# Substitutions in a nanobody designed against RelE

The starting design was a 125-residue nanobody set against the bacterial translation repressor RelE, with its CDR3 loop lying across target helices and an adjoining strand.

Target sequence: MSYTVVLTNPAKKQIRKLPRSVQEQIIFMLEGLSEDPRPYHSTKLVGHQTAWRIKVGQYRVIYDIFDAELVVSVVRAAHRREVYR

Starting nanobody: QVQLVESGGGSVQAGGSLRLSCAASGYTSSIRSYGWFRQAPGKEREGVAALLVLSGSTYYADSVKGRFTVSLDNAKNTVYLQMNSLKPEDTALYYCAADSILLKLSLKPEDYFYWGQGTQVTVSA

This is the structural model for those sequences.
Amino acid sequence: MSYTVVLTNPAKKQIRKLPRSVQEQIIFMLEGLSEDPRPYHSTKLVGHQTAWRIKVGQYRVIYDIFDAELVVSVVRAAHRREVYR
Amino acid sequence: QVQLVESGGGSVQAGGSLRLSCAASGYTSSIRSYGWFRQAPGKEREGVAALLVLSGSTYYADSVKGRFTVSLDNAKNTVYLQMNSLKPEDTALYYCAADSILLKLSLKPEDYFYWGQGTQVTVSA
């Protein structure tokens, strides 16, 4: 079962501004979500129905999982100090 | 950075075939998606074909489905568009596009960050 991984416009802009190596690490991780949207190192966000978080170095990627549609929607990618703003 | 250079355009009679090539150079390991687009005089740029690097999945505009085939030689960083059964309405400037964060098939020009200069295809009746 394969999920479509999409980035919201805010997430695209955030990722594009990151260092190239960080962009590659994030994109590699996101590609894996198509086959497994809940990998071992991901965390479900408390108080959210669909939101999950993965750590990539000093950065955090927030995404929603929509199982009925088989969609992973990446909503935020930011440095750990900024991601909860 | 990524650079894209199209080649293989030219003139052909209706019913003929052409194969376009798009050679990618620079930081090509970052590319996740490719697209082919075209623009005829007085018309908007339209998507023709899309390809995802990881899965090899492809998608085509209805106007070219069954006639055009997109493929990738990942070892050469070269994307091809095989155009068969060409019609005069296929006449356009053809562009190759690529993106490093686009993870779905898309025929929307705004989803692609890198663009080539284009190669002209002219199909005479």
């Amino acid at each position: 079962m394969s999920y479509t991984v999409v980035l919201t416009n805010p997430a695209k802009k955030q990722i594009r501004k990151l260092p190239r190596s960080v962009q590659e690490q994030i994109i590699f991780m996101l590609e894996g979500l198509s086959e497994d949207p809940r990998p071992y190192h991901s965390t479900k966000l408390v108080g959210h129905q669909t939101a999950w978080r993965i750590k990539v170095g000093q950065y955090r990627v927030i995404y929603d999982i929509f199982d009925a549609e088989l969609v992973v929607s990446v909503v935020r990618a930011a440095h750990r100090r900024e991601v909860y703003r | 950075q990524v650079q894209l250079v199209e080649s293989g355009g030219g003139s052909v009679q209706a019913g003929g075939s052409l194969r376009l090539s798009c050679a990618a150079s620079g930081y090509t390991s970052s590319i996740r998606s490719y697209g082919w687009f075209r623009q005829a005089p007085g018309k908007e740029r339209e998507g023709v074909a899309a390809l995802l690097v990881l899965s090899g999945s492809t998608y085509y505009a209805d106007s070219v489905k069954g006639r055009f085939t997109v493929s990738l030689d990942n070892a050469k960083n070269t994307v091809y568009l095989q155009m068969n059964s060409l019609k005069p309405e296929d006449t356009a400037l053809y562009y190759c596009a690529a993106d490093s964060i686009l993870l779905k098939l898309s025929l929307k020009p705004e989803d692609y960050f890198y663009w080539g200069q284009g190669t002209q295809v002219t199909v005479s009746a």

All structures and outcomes here are computed predictions of binding, and none comes from an assay. Residues are numbered sequentially along each chain, without an antibody numbering scheme.

In CDR3, Ile101 packed against target Leu7, Lys12, Arg16 and Ile27, while Leu103 met target Val5, Leu30 and Glu31. Lys104 rested on target Val6 and Phe113 on target Arg16. Binder Asp99 and Asp111 formed salt bridges with Arg16 and Lys12, respectively. From CDR1, Tyr27 lay against target Arg20 and Glu24, and Arg32 paired with target Glu31, which also touched Leu54 of CDR2.

Each variant was compared with its parent, the best design up to that point.

## Variant 1: positions 29 and 32

With alanine in place of Ser29 and phenylalanine in place of Arg32, predicted binding was weaker. Ser29 had only grazed target Glu24, whereas Arg32 had packed on target Ile27 and formed a salt bridge with Glu31. Phenylalanine cannot supply that charge, a plausible cost, though the variant had no reliable pose to inspect. The parent was kept.

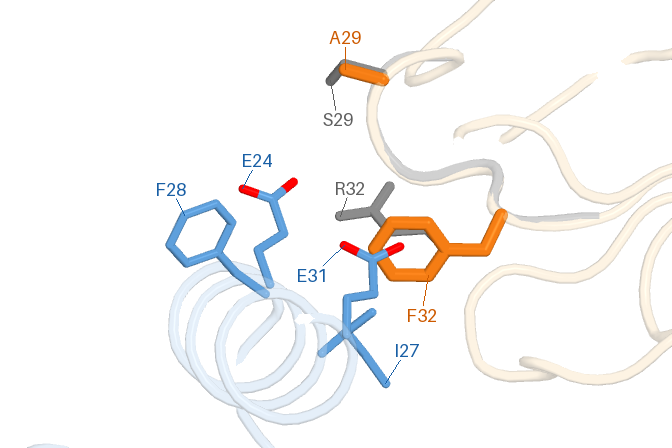
Phenylalanine in place of Arg32 and alanine in place of Ser29, overlaid on the parent's pose, with old side chains gray, new ones orange and target Glu24, Ile27 and Glu31 blue. Here and below, any dashes link polar atoms that lie close in one sampled model; a bond that most other predictions lack is treated as absent in the text.

## Variant 2: positions 99, 101 and 113

The modelled interface deteriorated with tryptophan in place of Asp99, proline in place of Ile101 and tyrosine in place of Phe113. No dependable pose emerged. All three original residues had contacted target Arg16, and either losing Asp99's charge or constraining the loop with proline could have hurt. None was retained.

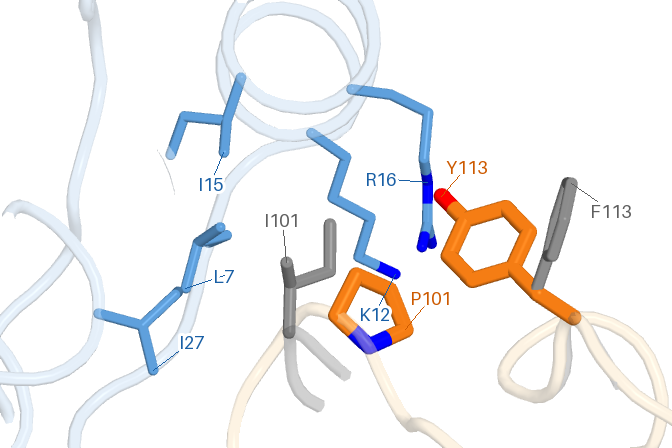
Proline in place of Ile101 and tyrosine in place of Phe113, overlaid on the parent's pose near target Leu7, Arg16 and Ile27.

## Variant 3: positions 30 and 104

Asparagine in place of Ser30, together with serine in place of Lys104, gave stronger predicted binding. Ser30 had scarcely reached target Glu24, but the longer asparagine packed against it and donated a hydrogen bond. Ser104 only skimmed the target strand where lysine had packed on Val6. Either change might explain the gain, and both were carried forward.

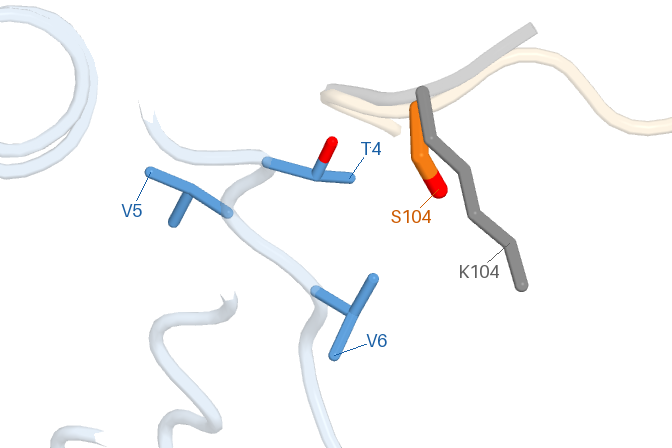
Serine in place of Lys104 beside target Thr4, Val5 and Val6.

## Variant 4: position 113

Glutamate in place of Phe113 improved the modelled interface. It preserved the packing on target Arg16 and added salt bridges with Arg16 and Arg20, so an acid seemed to suit this basic patch better than the ring had. Binder Tyr114 gained a hydrogen bond to Arg20, while binder Tyr27 stopped packing on it. This variant became the parent.

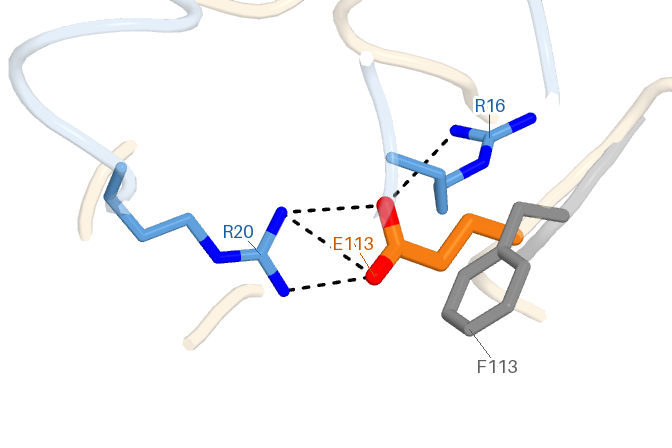
Glutamate in place of Phe113 with target Arg16 and Arg20.

## Variant 5: positions 32, 101 and 103

Glutamate in place of Arg32, leucine in place of Ile101 and asparagine in place of Leu103 made predicted binding far weaker. The variant could not be placed with confidence. In the parent's pose, Glu32 would face the like charge of target Glu31, and polar Asn103 would replace greasy packing on target Val5 and Ile27. Leucine would also reshape the contact at 101. The costs could not be separated, and all three were dropped.

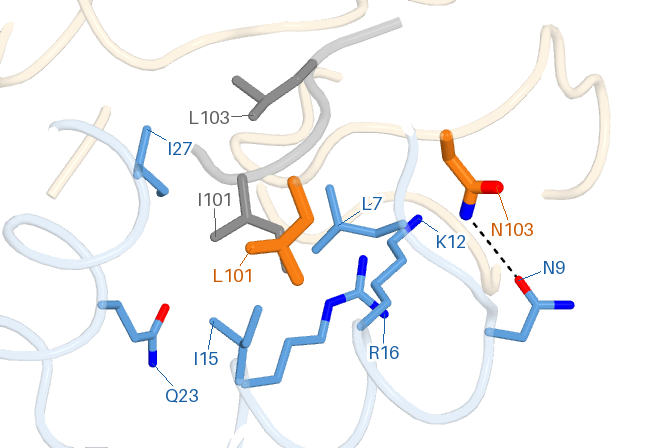
Leucine in place of Ile101 and asparagine in place of Leu103, with target Leu7, Ile15, Arg16 and Ile27.

## Variant 6: positions 99 and 104

With asparagine in place of Asp99 and leucine in place of Ser104, the modelled interface deteriorated sharply. Its geometry was left uncertain. Ser104 had only brushed target Val5 and Val6, while Asp99 had been paired with target Arg16. Asparagine has aspartate's shape without its charge, making the lost salt bridge a likely suspect. The parent stayed.

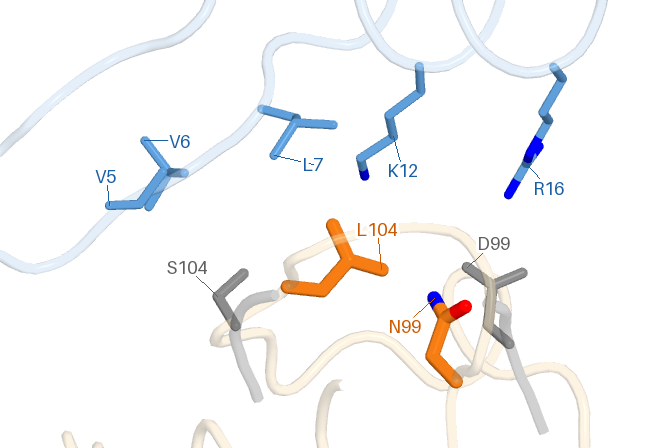
Leucine in place of Ser104 and asparagine in place of Asp99, near target Val5, Val6 and Arg16.

## Variant 7: positions 54, 113 and 114

Predicted binding weakened with tyrosine in place of Leu54, asparagine in place of Glu113 and histidine in place of Tyr114. Tyr54, like leucine, hardly touched target Glu31. Asn113 still packed on target Arg16 but lacked the salt bridges, and His114 lost the hydrogen bond to target Arg20. Those losses together may have outweighed binder Tyr27's return to Arg20. The variant was discarded.

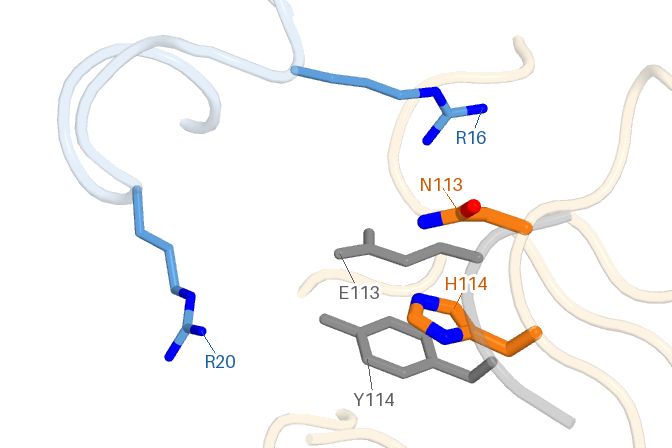
Asparagine in place of Glu113 and histidine in place of Tyr114, with target Arg16 and Arg20.

## Variant 8: positions 54 and 103

Arginine in place of Leu54 and isoleucine in place of Leu103 strengthened predicted binding. Arg54 turned a marginal contact with target Glu31 into packing and a hydrogen bond to its backbone, bringing positive charge to an acidic surface. Ile103 kept target Val5 and exchanged Ile27 for Glu31. Both entered the parent, with their separate contributions unknown.

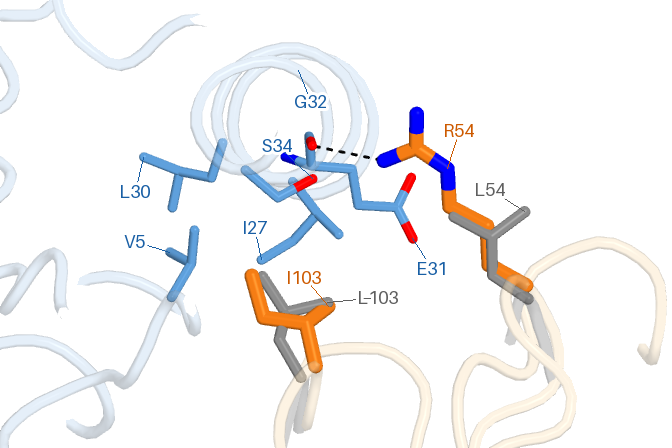
Isoleucine in place of Leu103 and arginine in place of Leu54, near target Val5, Ile27 and Glu31.

## Variant 9: position 29

Tyrosine in place of Ser29 left predicted binding about the same. Neither side chain made steady contact with the target, so the ring apparently had nothing to contribute in this pose. It was not adopted here.

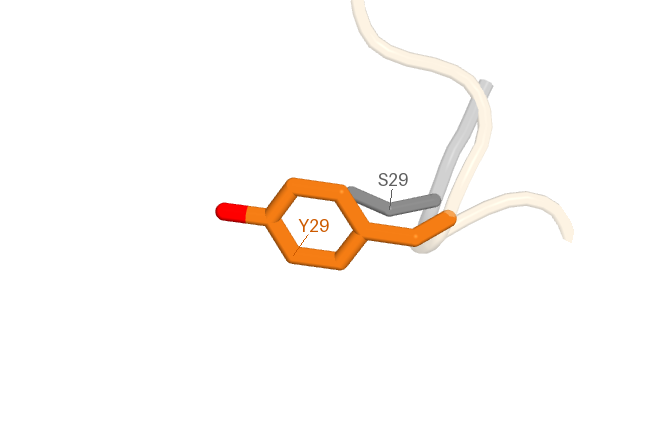
Tyrosine in place of Ser29, with no target residue near enough to draw.

## Variant 10: positions 30 and 54

The modelled interface held roughly level with leucine in place of Asn30 and valine in place of Arg54. Leu30 gave up the hydrogen bond to target Glu24 and packed on target Arg20 instead. Val54 still packed on target Glu31 but lost the backbone hydrogen bond, while binder Ser100 gained one to Arg20. Neither lost bond appeared indispensable. The parent was unchanged.

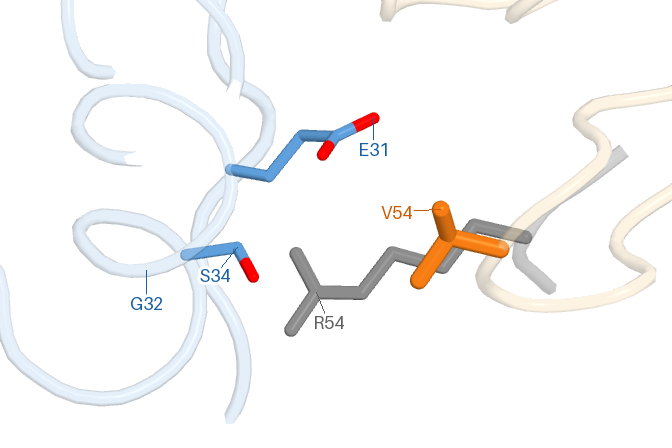
Valine in place of Arg54 beside target Glu31, Gly32 and Ser34.

## Variant 11: positions 100, 101 and 104

Tyrosine in place of Ser100, valine in place of Ile101 and asparagine in place of Ser104 led to weaker predicted binding. The shorter Val101 retained target Ile15 and Ile27 but no longer reached Leu7, Lys12 or Arg16. Tyr100, like serine, made only glancing contacts. Asn104 added a hydrogen bond to the backbone of Leu7, and binder Arg32 gained a salt bridge with target Glu24. Reduced packing at 101 may have outweighed these gains, and the set was rejected.

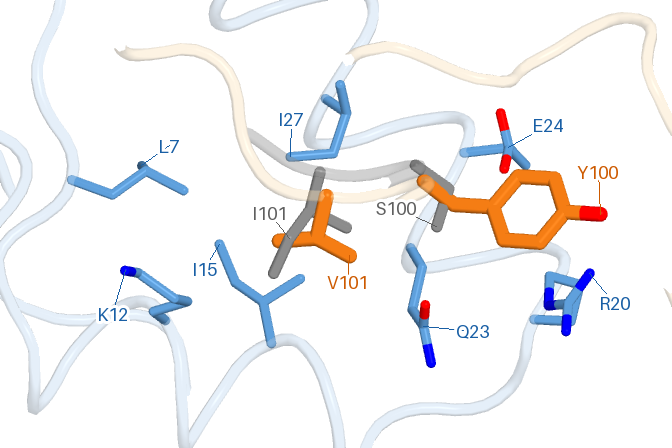
Valine in place of Ile101 and tyrosine in place of Ser100, with target Leu7, Ile15, Arg20 and Ile27.

## Variant 12: position 99

Alanine in place of Asp99 made the modelled interface deteriorate severely. The salt bridge with target Arg16 disappeared, and alanine found no lasting contact, although binder Ile103 picked up target Leu7. As a lone substitution, this tied the loss to position 99, most likely through that charge pair. Aspartate stayed.

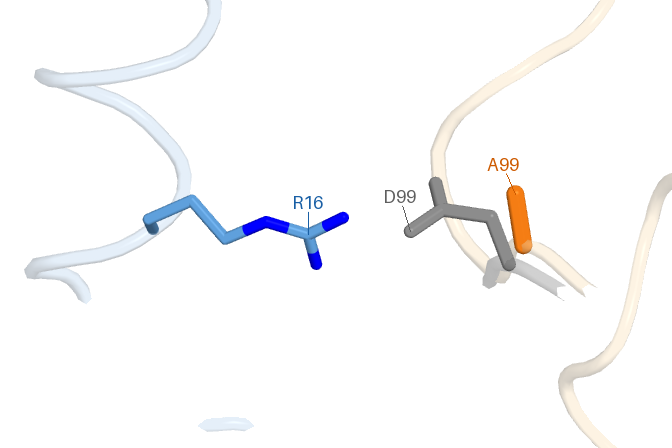
Alanine in place of Asp99 near target Arg16.

## Variant 13: position 57

With isoleucine in place of Ser57, predicted binding was essentially unchanged. This CDR2 position had no consistent target contact before or after, leaving the added hydrophobic surface unused. Serine was kept.

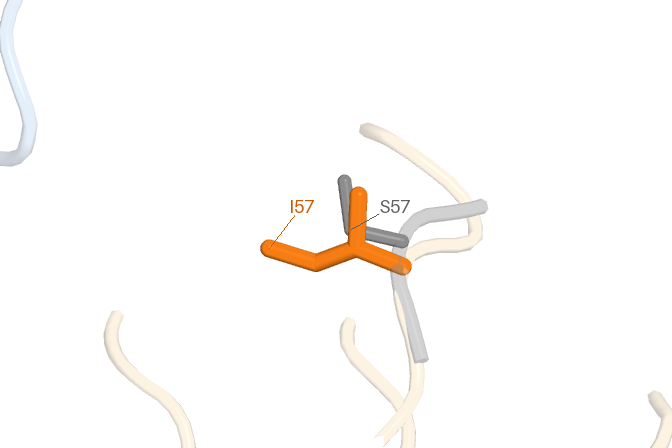
Isoleucine in place of Ser57, with no target residue within drawing range.

## Variant 14: position 113

Alanine in place of Glu113 made little difference to the modelled interface. The salt bridge with target Arg16 shrank to a faint contact, and binder Asp111 lost its backbone hydrogen bond to that arginine. The charge at 113 thus seemed dispensable in this parent, and the gain in variant 4 may have come partly from removing phenylalanine. Glutamate remained.

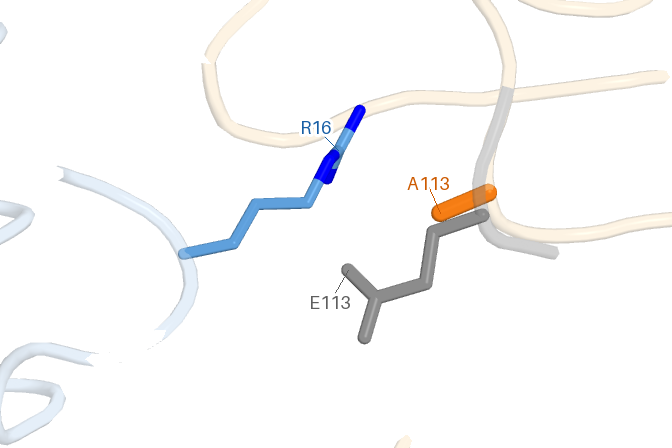
Alanine in place of Glu113 near target Arg16.

## Variant 15: positions 54 and 99

Predicted binding was much weaker with tyrosine in place of Arg54 and glutamate in place of Asp99. No trustworthy pose was found. Arg54 had hydrogen-bonded to target Glu31, and Asp99 had paired with target Arg16. Glutamate keeps the charge but is one carbon longer, which might have spoiled the fit, although tyrosine could also have been responsible. Neither was kept.

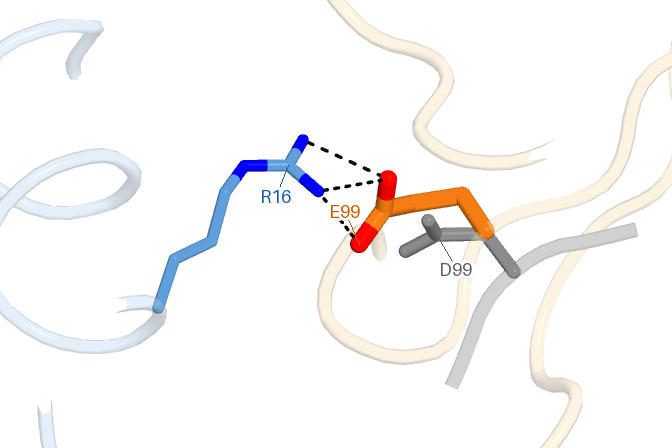
Glutamate in place of Asp99 with target Arg16.

## Variant 16: positions 29, 107 and 114

Tyrosine in place of Ser29, isoleucine in place of Leu107 and aspartate in place of Tyr114 improved the modelled interface. Unlike serine, Tyr29 now packed on target Arg20 and Glu24. Position 107 stayed out of contact, and Asp114 lost tyrosine's light touch on Arg20. Binder Arg32 added a salt bridge with Glu24, and binder Ser100 a hydrogen bond to Arg20. Tyr29 alone had been neutral in variant 9, so the gain seemed to need at least one of its companions. All three were carried forward.

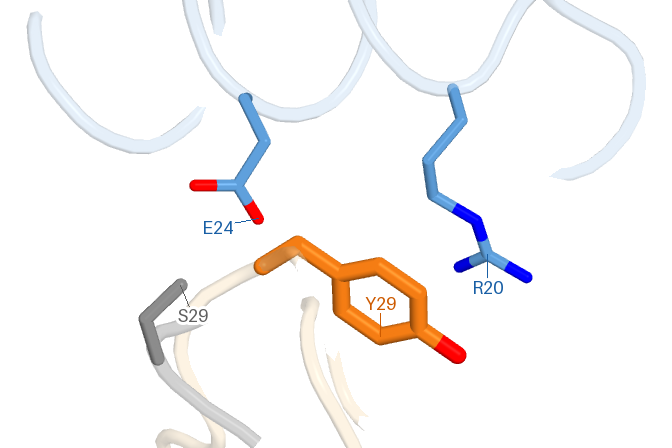
Tyrosine in place of Ser29 beside target Arg20 and Glu24, with the parent overlaid on the new pose.

## Variant 17: positions 103 and 104

Phenylalanine in place of Ile103 and tyrosine in place of Ser104 weakened predicted binding. Phe103 added target Leu7 and Ile27 to isoleucine's contacts, and Tyr104 packed on target Val6 and Leu7 and hydrogen-bonded to the latter's backbone. However, binder Arg32 lost its hold on target Glu31, and binder Tyr29 came off target Glu24. The larger rings may have gained local packing at CDR1's expense. The parent stood.

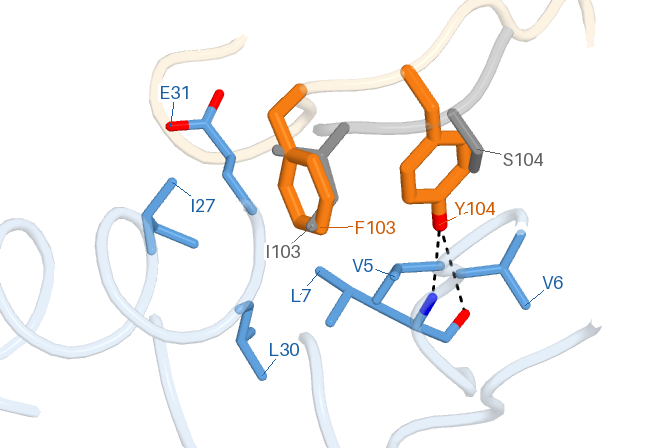
Phenylalanine in place of Ile103 and tyrosine in place of Ser104, with target Val5, Val6, Leu7 and Glu31.

## Variant 18: positions 32 and 103

Histidine in place of Arg32, combined with phenylalanine in place of Ile103, gave far weaker predicted binding. How the variant sat was unresolved. Histidine, short and mostly neutral, was unlikely to span target Glu24 and Glu31 as arginine had, and phenylalanine may have crowded isoleucine's site beside Glu31. Both were dropped.

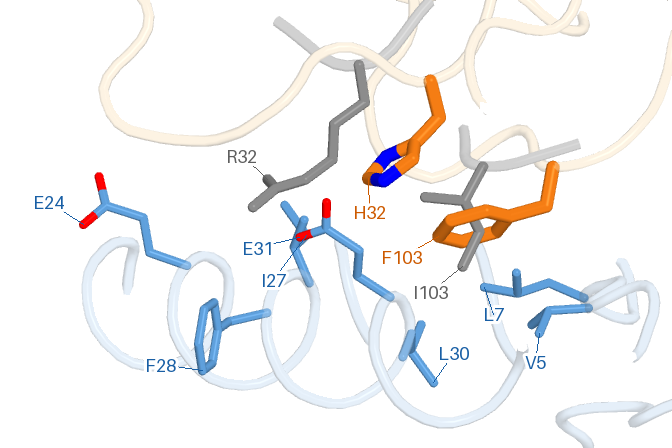
Phenylalanine in place of Ile103 and histidine in place of Arg32, near target Val5, Glu24 and Glu31.

## Variant 19: positions 101 and 103

The modelled interface deteriorated greatly with glutamine in place of Ile101 and tyrosine in place of Ile103. No convincing arrangement emerged. The isoleucines had covered target Val5, Leu7, Ile15, Ile27 and Leu30, a nonpolar surface where an amide and a bulky phenol would probably be costly to bury. The parent was retained.

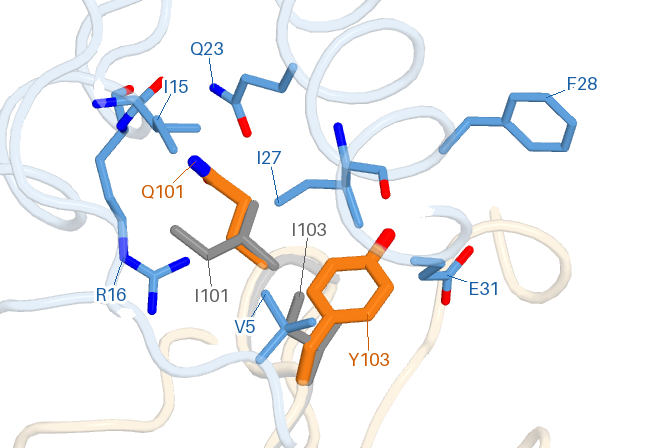
Glutamine in place of Ile101 and tyrosine in place of Ile103, overlaid on the parent's pose near target Val5, Ile15 and Ile27.

## The final design and what RelE favors

Variant 16 was the best design overall, with a confidently modelled interface and far stronger predicted binding than the start. It had accumulated Tyr29, Asn30, Arg54, Ile103, Ser104, Ile107, Glu113 and Asp114.

Final nanobody: QVQLVESGGGSVQAGGSLRLSCAASGYTYNIRSYGWFRQAPGKEREGVAALLVRSGSTYYADSVKGRFTVSLDNAKNTVYLQMNSLKPEDTALYYCAADSILISLSIKPEDYEDWGQGTQVTVSA

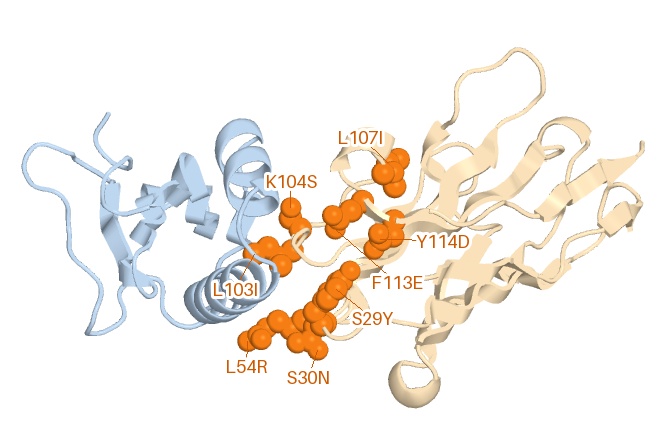
The final complex, with the target pale blue, the binder pale orange and side chains that differ from the start as orange spheres.

The predictions favored an aliphatic center flanked by complementary charges. Binder Ile101 and Ile103 covered the target's hydrophobic patch. On the basic side, binder Asp99 paired with target Arg16 and had the clearest individual support, while binder Asp111 paired with target Lys12 but was never varied. On the acidic side, binder Arg32 bridged target Glu24 and Glu31. Every variant that replaced Arg32 or Ile101 had weaker predicted binding, though always alongside other substitutions.

The edges looked more forgiving. Tyr29 packed usefully only in combination, Asn30 and Arg54 could be exchanged together for aliphatic residues, position 113 accepted glutamate or alanine, and position 57 tolerated isoleucine. The predictions argued against losing aspartate at 99 and, less directly, against removing the positive charge at 32, shrinking Ile101, or putting polar or aromatic side chains into the aliphatic center.